# Mutations in a minibinder against a DUF3168 domain-containing protein

The target was a DUF3168 domain-containing protein from Oscillospiraceae, or possibly one domain of it.

Target sequence: MTTSIVNRIDEWITRVKGYGAVRAFEFIPGYPAHKTPSPVTKYTVAVTEREEKTNTFFIGNQTAEGCAGRLHEIELCLRVYAPEGSSGSALLRASTLLMDALEKQDDENAIDVLILSGIGYDTAARVEYRDVTARLSMIEEAAA

Starting binder sequence: SMSKEEKKEYVLEKLKQILEVAKRQGWAQRIIDILEKLVKALEELNVDEFIEAVKKEKYSRNEEILVKYVIEELEQ

Predicted structure:
């Protein structure tokens, strides 16, 4: 993933952190999971890049340095941990609020799909969670 | 140097090739839709009309970047 792509994702997540009810959520790096606070006292979102695929395409003059573009296909996992005592419906609501924020703050229109998992349990952190998987498509900017 | 219509035909052919690859490889539908929109516009408009039309529209970042590649090739 290029510096430009990393910055564009970071900017998006920053906007998400400032949106609506998600402002109350804690955001942490997604790895390793054993670093998740225990006990979890507020809804906590761990962000992990799981996969990136690059597709090169060519637009340009074949007799010169032809312009080669790159499409990045990126999969992010945003794991939402429920604080102790939360109901399953509350975790679903929190996860849905996160999904709405992800869409509303996607000014690049990069989201191809958002997928919400069922309930999981993190035995190391002793906490329930749901995963929001975001699959993105981002065309790399030409060098200036 | 190529004429404007020769450049248009060259770029149009390249976009069609990219579109075929995108469909075959299963790129996201939104990217395919952008490519189809650009191919259609170049088929229907001459170079000057195309450049004028695309510069008036608001684009997502992915659209804007791809349009920039196309315009740079048409204006060489």
């Amino acid at each position: 993933m290029t510096t430009s792509i990393v910055n564009r994702i970071d900017e998006w997540i920053t906007r998400v952190k400032g949106y609506g009810a998600v402002r109350a959520f804690e955001f942490i790096p997604g790895y390793p999971a054993h670093k998740t606070p225990s006990p979890v006292t507020k809804y906590t979102v761990a962000v992990t890049e799981r996969e990136e695929k690059t597709n090169t395409f060519f637009i340009g003059n074949q007799t010169a340095e032809g312009c080669a573009g790159r499409l990045h296909e990126i999969e992010l996992c945003l794991r939402v941990y429920a604080p102790e005592g939360s109901s399953g419906s509350a975790l679903l609501r929190a996860s849905t609020l996160l999904m709405d924020a992800l869409e509303k703050q996607d000014d690049e229109n990069a989201i191809d799909v958002l997928i919400l998992s069922g309930i999981g349990y993190d035995t190391a952190a002793r906490v329930e969670y749901r995963d929001v998987t975001a699959r993105l498509s981002m065309i790399e900017e030409a060098a200036a | 140097s190529m004429s404007k219509e020769e450049k248009k035909e060259y770029v149009l052919e390249k976009l069609k090739q990219i579109l075929e690859v995108a469909k075959r490889q299963g790129w996201a539908q939104r990217i395919i839709d952008i490519l189809e929109k650009l191919v259609k516009a170049l088929e229907e408009l001459n170079v000057d009309e195309f450049i004028e039309a695309v510069k008036k529209e608001k684009y997502s970042r992915n659209e804007e970047i791809l349009v920039k590649y196309v315009i740079e090739e048409l204006e060489q």

All structures and outcomes were computed rather than measured, each effect reflecting how a predicted interface was rated.

## Trp27→Leu, Arg30→Ser, Arg61→Lys and Tyr69→Phe

This variant ranked far lower than the starting design, which remained the current lead. In the original binder, Trp27 had rested on target Asn55 and Leu71, while Arg30 and Arg61 had formed salt bridges with target Asp112 and Glu141, respectively. Binder Tyr69 had hydrogen-bonded to the backbone of target Glu140. The variant could not be placed reliably on the target, so the loss could not be traced to any one interaction.

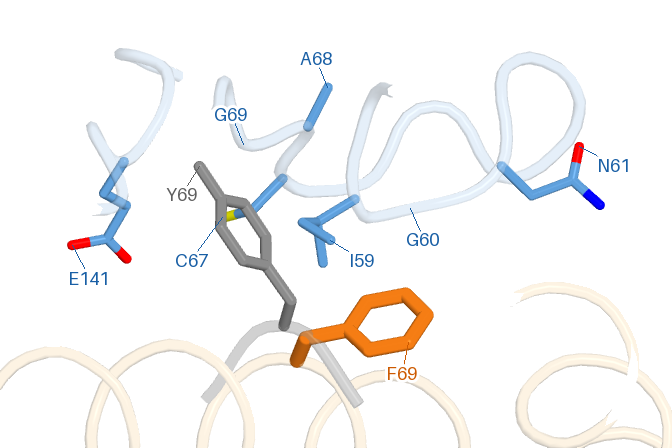
Tyr69→Phe is shown near target Ile59, Cys67 and Glu141, with the old side chain in gray, the new one in orange and target residues in blue. Each close-up shows one of several predicted models, with close polar atoms joined by dashes; some don't hold up in repeat predictions, and the text doesn't count them.

## Lys14→Leu, Ile18→Tyr, Arg30→Met and Ser60→Gln

Predicted affinity decreased sharply with these mutations, and none was kept. Binder Lys14 and Ser60 had only grazed the target, whereas Ile18 in helix 1 had lain against target Phe57 and Ile59. Arg30 in binder helix 2 had supplemented its salt bridge with hydrogen bonds to the backbone of target Asn109 and Ile111. A methionine side chain can replace neither interaction, a plausible cost, although no dependable complex emerged to confirm it.

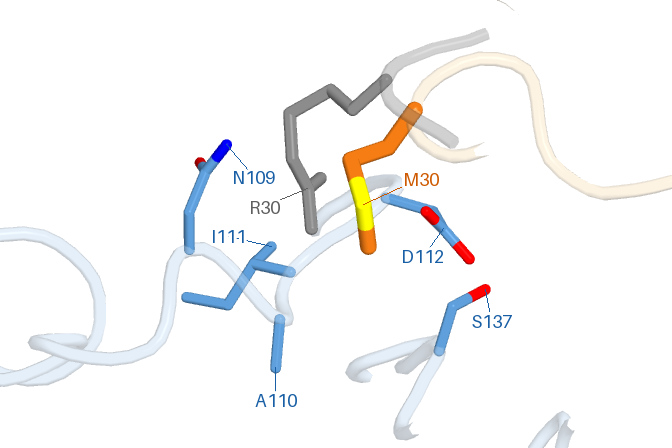
Arg30→Met is shown beside target Asn109, Ile111 and Asp112.

## Leu15→Tyr and Ile65→Met

The pair scored below the starting design and was dropped. Binder Tyr15 engaged target Ile59 more fully than leucine had, and both it and binder Lys14 hydrogen-bonded to the backbone of target Gly60. However, binder Tyr10 lost its hold on target Gly60 and Asn61. In binder helix 4, Met65 still met target Ile139 and Glu141 but no longer Glu140. The new contacts apparently did not repay those lost.

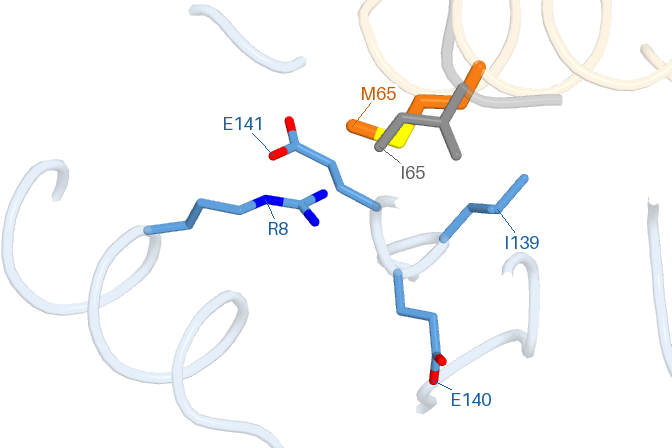
Ile65→Met is shown with target Ile139, Glu140 and Glu141.

## Lys14→Leu, Arg30→Tyr, Asn62→Asp and Ile65→Val

Together these mutations were expected to hurt greatly, and the starting design stood. Asn62 in binder helix 4 had hydrogen-bonded to the backbone of target Ser137 and Ile139, in the strand that binder Ile65 also covered. Aspartate matches asparagine in shape but lacks its amide donor, and valine offers less nonpolar surface than isoleucine. Either change, or the removal of Arg30, could have mattered, but the binding geometry was too uncertain to tell.

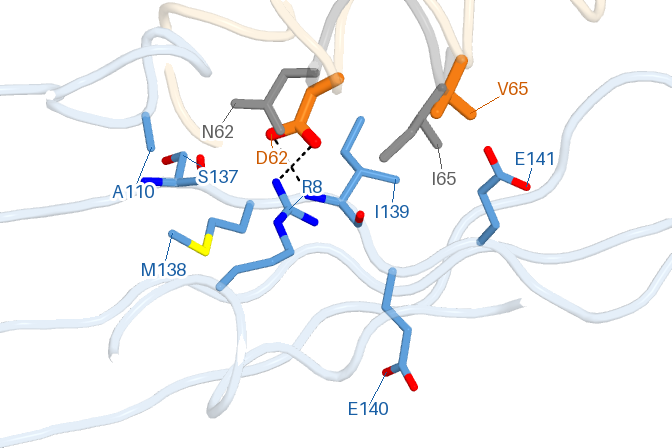
Asn62→Asp and Ile65→Val are shown along target Ser137 to Glu141.

## Ala28→Pro and Tyr69→Ile

The modelled interface improved, and this variant became the current lead. In the binder loop before helix 2, Ala28 had touched only target Asp112, while proline also reached target Glu73 and Ser137. Its ring may have steadied the loop as well as adding surface.

Binder Ile69 stayed against target Ile59 and Cys67 and met Glu141, giving up the tyrosine's hydrogen bond to target Glu140. Nearby, binder Arg61 switched its salt bridge to target Glu108, and binder Lys68 paired with target Glu141 instead. Neither mutation could be credited separately.

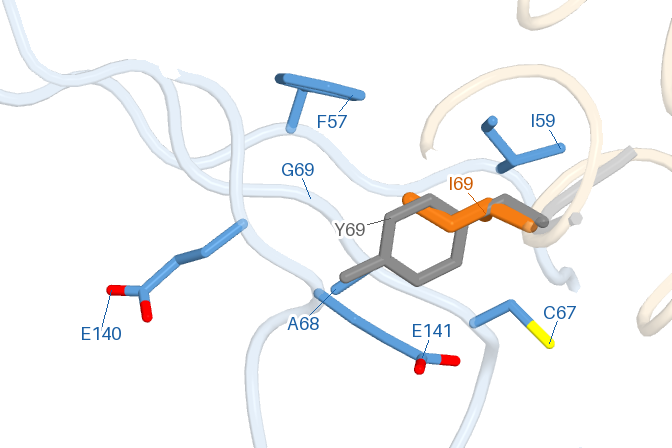
Tyr69→Ile is shown among target Ile59, Cys67 and Glu141.

## Ile69→Val and Glu73→Phe

With these helix 4 mutations, the design scored far below the current lead and was set aside. The shorter binder Val69 retained target Ile59 and Cys67 but no longer reached Glu141. Binder Phe73 kept the glutamate's contacts with target Ile59 and Gly60 but lost Cys67. In helix 1, binder Tyr10 and Val11 also lost contacts, suggesting a poorer fit around this target loop.

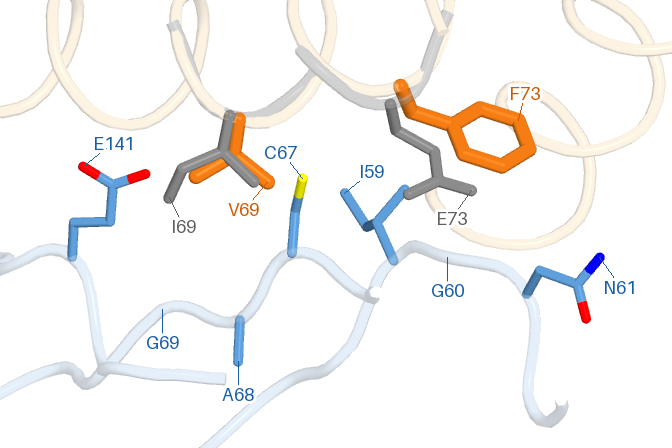
Glu73→Phe and Ile69→Val are shown with target Ile59, Gly60, Cys67 and Glu141.

## Asn62→His and Ile65→Lys

The modelled interface deteriorated severely, leaving the current lead unchanged. Both original binder residues had lain against target Ile139, with Asn62 also bonding to the backbone of that strand. Histidine may have been unable to reproduce the amide's geometry, while lysine put a charge where a branched hydrocarbon had fitted. These remained inferences, since the variant had no trustworthy placement.

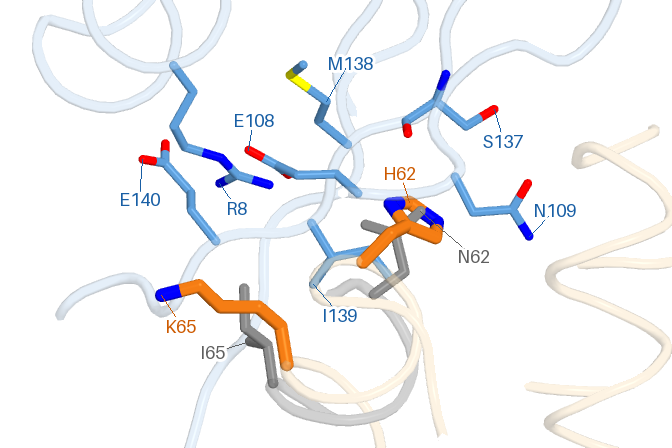
Asn62→His and Ile65→Lys are shown near target Ser137, Ile139 and Glu140.

## Pro28→Arg and Lys68→Tyr

This combination ranked much lower and was not retained. Binder Arg28 looked well connected, with a salt bridge to target Asp112 and hydrogen bonds involving target Glu73 and Leu136. Binder Tyr68 still touched target Glu141 but could not form the lysine's salt bridge. Losing that charge pair or the proline's rigidity may have outweighed the gains, though the contacts alone did not explain so large a decline.

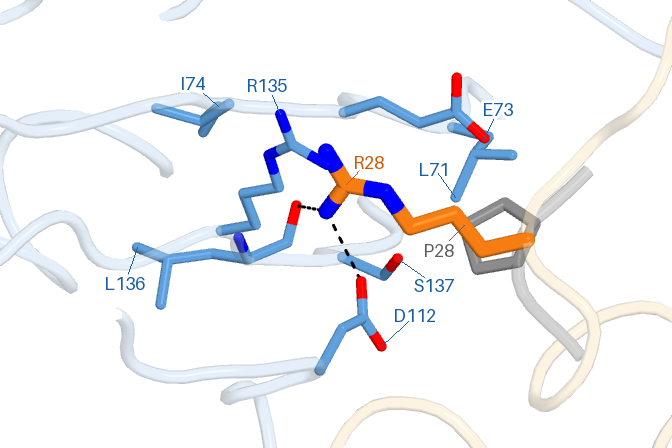
Pro28→Arg is shown with target Glu73, Asp112, Arg135 and Leu136.

## Tyr10→Ile, Trp27→Leu, Arg30→Val and Arg61→Glu

A large decrease in predicted affinity ruled this variant out. Binder Tyr10 had covered target Gly60 and Asn61, and binder Trp27 had spanned target Asn55, Phe57 and Leu71. Besides shrinking both, the mutations removed the polar side chain at binder position 30 and reversed the charge that had paired with target Glu108. Repulsion there was plausible, but no convincing bound arrangement was found.

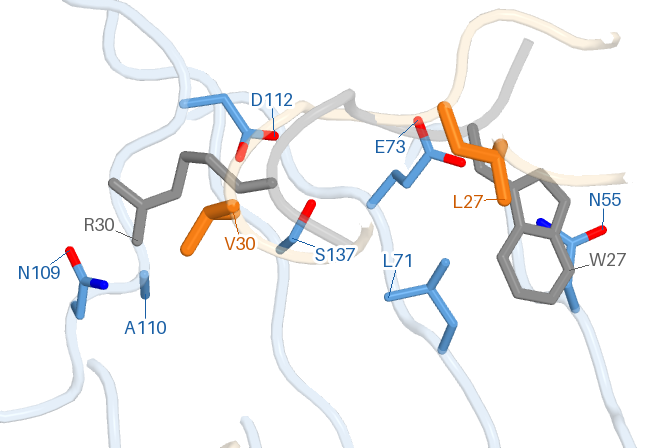
Arg30→Val and Trp27→Leu are shown near target Asn55, Leu71, Asn109 and Asp112.

## Trp27→Lys, Arg30→Lys, Ile31→Tyr and Ser60→Asp

Predicted affinity increased, and all four mutations passed into the current lead. Binder Lys27 gave up the tryptophan's contacts and formed a salt bridge with target Glu73. Meanwhile Tyr31 in binder helix 2 kept the isoleucine's contacts with target Leu71 and Ile139 and exchanged Ser137 for Phe57. The hydrophobic patch thus still had an aromatic partner, supplied from another position.

Binder Lys30 preserved the hydrogen bonds to target Asn109 and Ile111 without the salt bridge to Asp112, which was evidently dispensable in this setting. Binder Asp60 settled against target Asn109, and binder Asn62 gained a hydrogen bond to target Arg8. The benefit could be assigned only to the whole set.

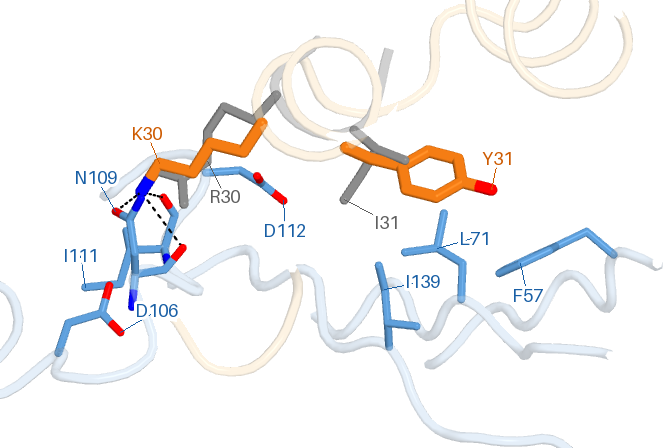
Arg30→Lys and Ile31→Tyr are shown with target Phe57, Leu71, Asn109, Ile111 and Ile139.

## Tyr31→Ser and Arg61→Met

These mutations were expected to hurt badly and were discarded. Serine at binder position 31 was probably too small and polar to cover target Phe57, Leu71 and Ile139. Methionine at binder position 61 removed an unfavorable charge near target Arg8, but that same charge had formed the salt bridge with target Glu108. The prediction did not settle on a reliable complex, and the two effects could not be separated.

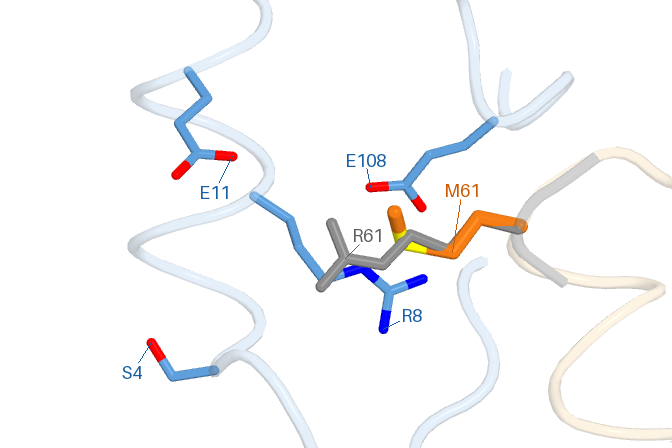
Arg61→Met is shown beside target Arg8 and Glu108.

## Lys30→His and Glu73→Leu

The variant scored far below the current lead, which was retained. Binder His30 kept a hydrogen bond to the backbone of target Asn109 and touched Asp112, but lost the bonds to the Ile111 backbone and the Asn109 side chain. Binder Leu73 met only target Ile59, whereas glutamate had also contacted Gly60 and hydrogen-bonded to the Cys67 backbone. Both target loops seemed better served by longer polar side chains.

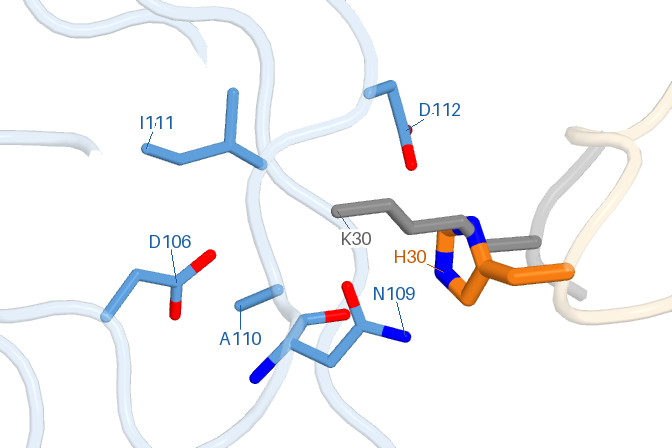
Lys30→His is shown with target Asn109, Ile111 and Asp112.

## Pro28→His and Lys30→Tyr

Here the modelled interface deteriorated greatly, and neither mutation was kept. Binder Pro28 had fitted against target Glu73, Asp112 and Ser137, while binder Lys30 had bonded to the target loop at Asn109 and Ile111. Aromatic rings may have been too bulky to replace a compact proline and a flexible amine, but without a credible bound structure no particular clash could be identified.

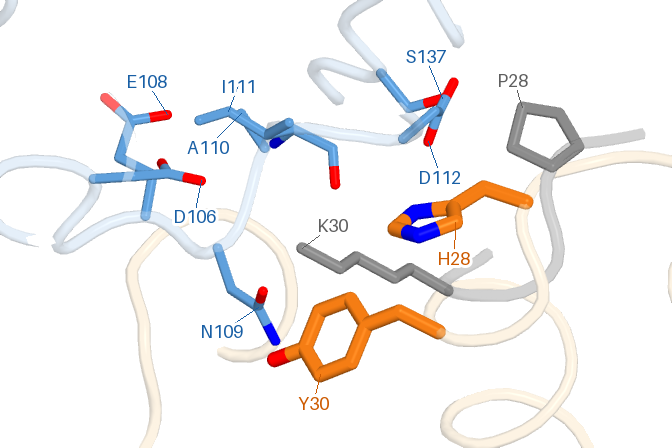
Pro28→His and Lys30→Tyr are shown near target Asn109, Ile111, Asp112 and Ser137.

## Val67→Ala and Glu72→Asp

This pair ranked higher and was carried into the current lead. Both mutations shortened side chains in binder helix 4. Position 67 had no consistent target contact before or after, and Asp72, like the glutamate, remained close to the similarly charged target Glu141.

Elsewhere, binder Leu66 gained contact with target Ile139 and binder Gln76 hydrogen-bonded to the backbone of target Glu65, while binder Tyr10 lost its packing against target Asn61. A small adjustment of the helix was possible, but the mutated residues' own contacts did not explain the gain.

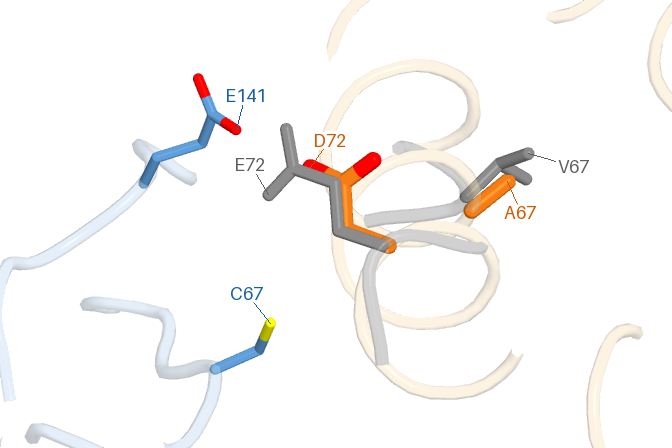
Glu72→Asp and Val67→Ala are shown with target Cys67 and Glu141.

## Asp60→Gly and Ile65→Glu

Predicted affinity decreased steeply, so the current lead stood. Binder Gly60 lost the aspartate's hydrogen bond to target Asn109. Binder Lys30 also lost its bond to that residue's backbone, and binder Arg61 its salt bridge with target Glu108, perhaps because glycine loosened the binder loop. Binder Glu65 kept contact with target Ile139 and Glu140 and bonded to the Glu141 backbone, but its charge was probably unwelcome beside those glutamates.

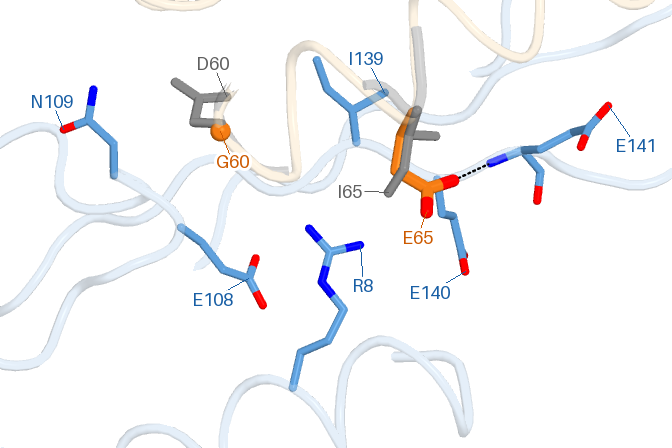
Ile65→Glu and Asp60→Gly are shown near target Glu108, Asn109 and Ile139 to Glu141.

## Lys14→Leu and Leu15→Met

These helix 1 mutations ranked far lower and were not adopted. Binder Leu14 kept the lysine's contact with target Ile59 and added Gly60, but binder Met15 only brushed the isoleucine against which Leu15 had rested. Binder Tyr10 also lost its hydrogen bond to target Asn61. A looser fit around this target loop was a possible cause, although the visible changes were modest for so large an effect.

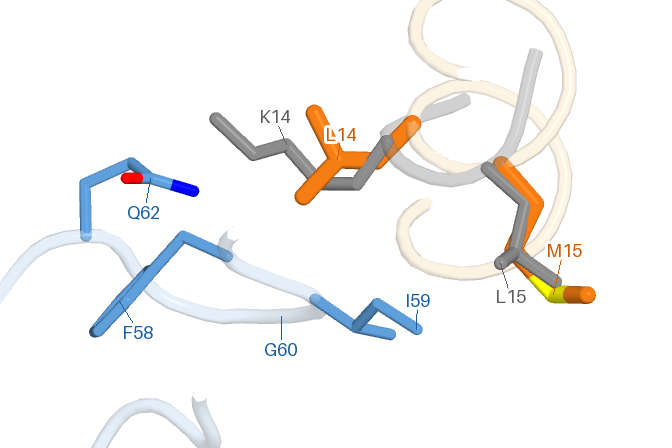
Lys14→Leu and Leu15→Met are shown beside target Phe58, Ile59 and Gly60.

## Ile18→Val, Lys30→Glu, Asn62→Trp and Val70→Trp

This set was expected to hurt severely and was left behind. The binder adopted a different position, with its residue 18 moving from target Phe57 to Leu71. Binder Glu30 had no lasting contact, and binder Trp62 and Trp70 merely skimmed target Cys67 and Thr56, respectively. The hydrogen bonds from positions 30 and 62 were gone, suggesting that charge reversal and added bulk had disrupted interactions that oriented the binder.

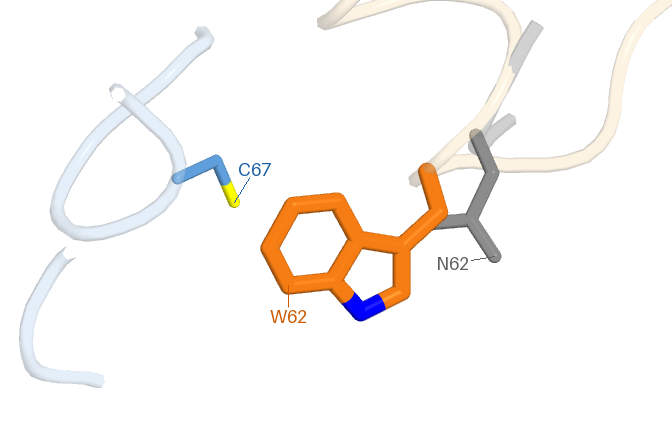
Asn62→Trp is shown near target Cys67, with the old binder superimposed on the new pose.

## Lys27→Leu and Glu73→Trp

The variant scored far below the current lead and did not replace it. Binder Leu27 found nonpolar partners in target Phe57 and Leu71 but surrendered the salt bridge with target Glu73. Binder Trp73 touched target Gly60 and Ala68, losing Ile59 and the hydrogen bond to the Cys67 backbone. Binder Tyr10 and Val11 lost contacts with the same target loop. Added hydrophobic surface apparently could not make up for these losses.

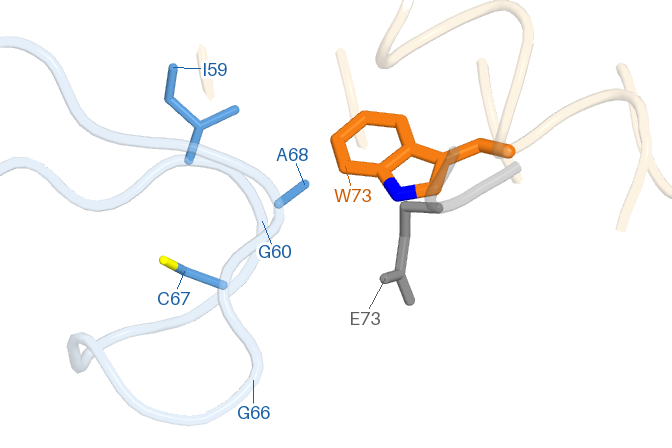
Glu73→Trp is shown with target Ile59, Gly60, Cys67 and Ala68.

## The resulting design

The best design overall combined Trp27→Lys, Ala28→Pro, Arg30→Lys, Ile31→Tyr, Ser60→Asp, Val67→Ala, Tyr69→Ile and Glu72→Asp. It ranked far higher than the starting design, and its interface was predicted with confidence.

Final binder sequence: SMSKEEKKEYVLEKLKQILEVAKRQGKPQKYIDILEKLVKALEELNVDEFIEAVKKEKYDRNEEILAKIVIDELEQ

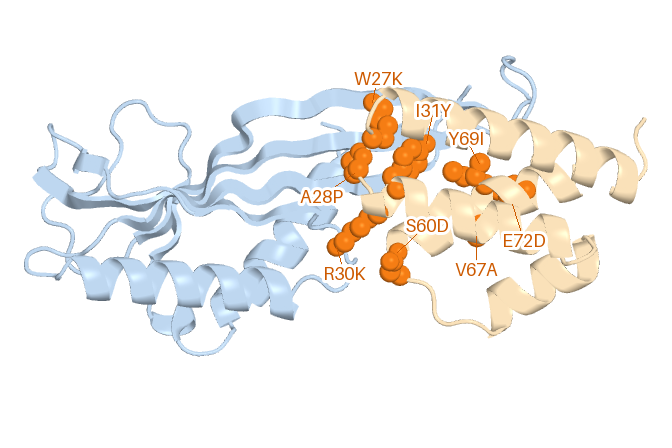
The final complex is shown with the target in pale blue, the binder in pale orange and side chains that differ from the start as orange spheres.

## What this target wants from a binder

The predictions favored close nonpolar coverage of target Phe57, Ile59, Leu71 and Ile139. The binder supplied it through an aromatic ring at position 31 and aliphatic side chains at 11, 15, 18, 65, 66 and 69, with a compact proline at 28 on the neighboring strands.

Around this surface, they favored polar side chains able to reach the target's backbone: binder Lys30 for target Asn109 and Ile111, binder Asn62 for target Ser137 and Ile139, and binder Glu73 for target Cys67. Binder Tyr10 and Asp60 added hydrogen bonds to target Asn61 and Asn109. Positive charges at binder positions 27, 61 and 68 complemented target Glu73, Glu108 and Glu141, respectively.

The predictions disfavored variants with a hydrophobic residue at binder position 73, a charge at 65, a replacement for Asn62, or any tested residue other than lysine or arginine at 30. Because mutations always came in groups, these were recurring patterns rather than isolated effects. Taken together, they favored keeping the hydrophobic patch covered without trading away the polar interactions around it.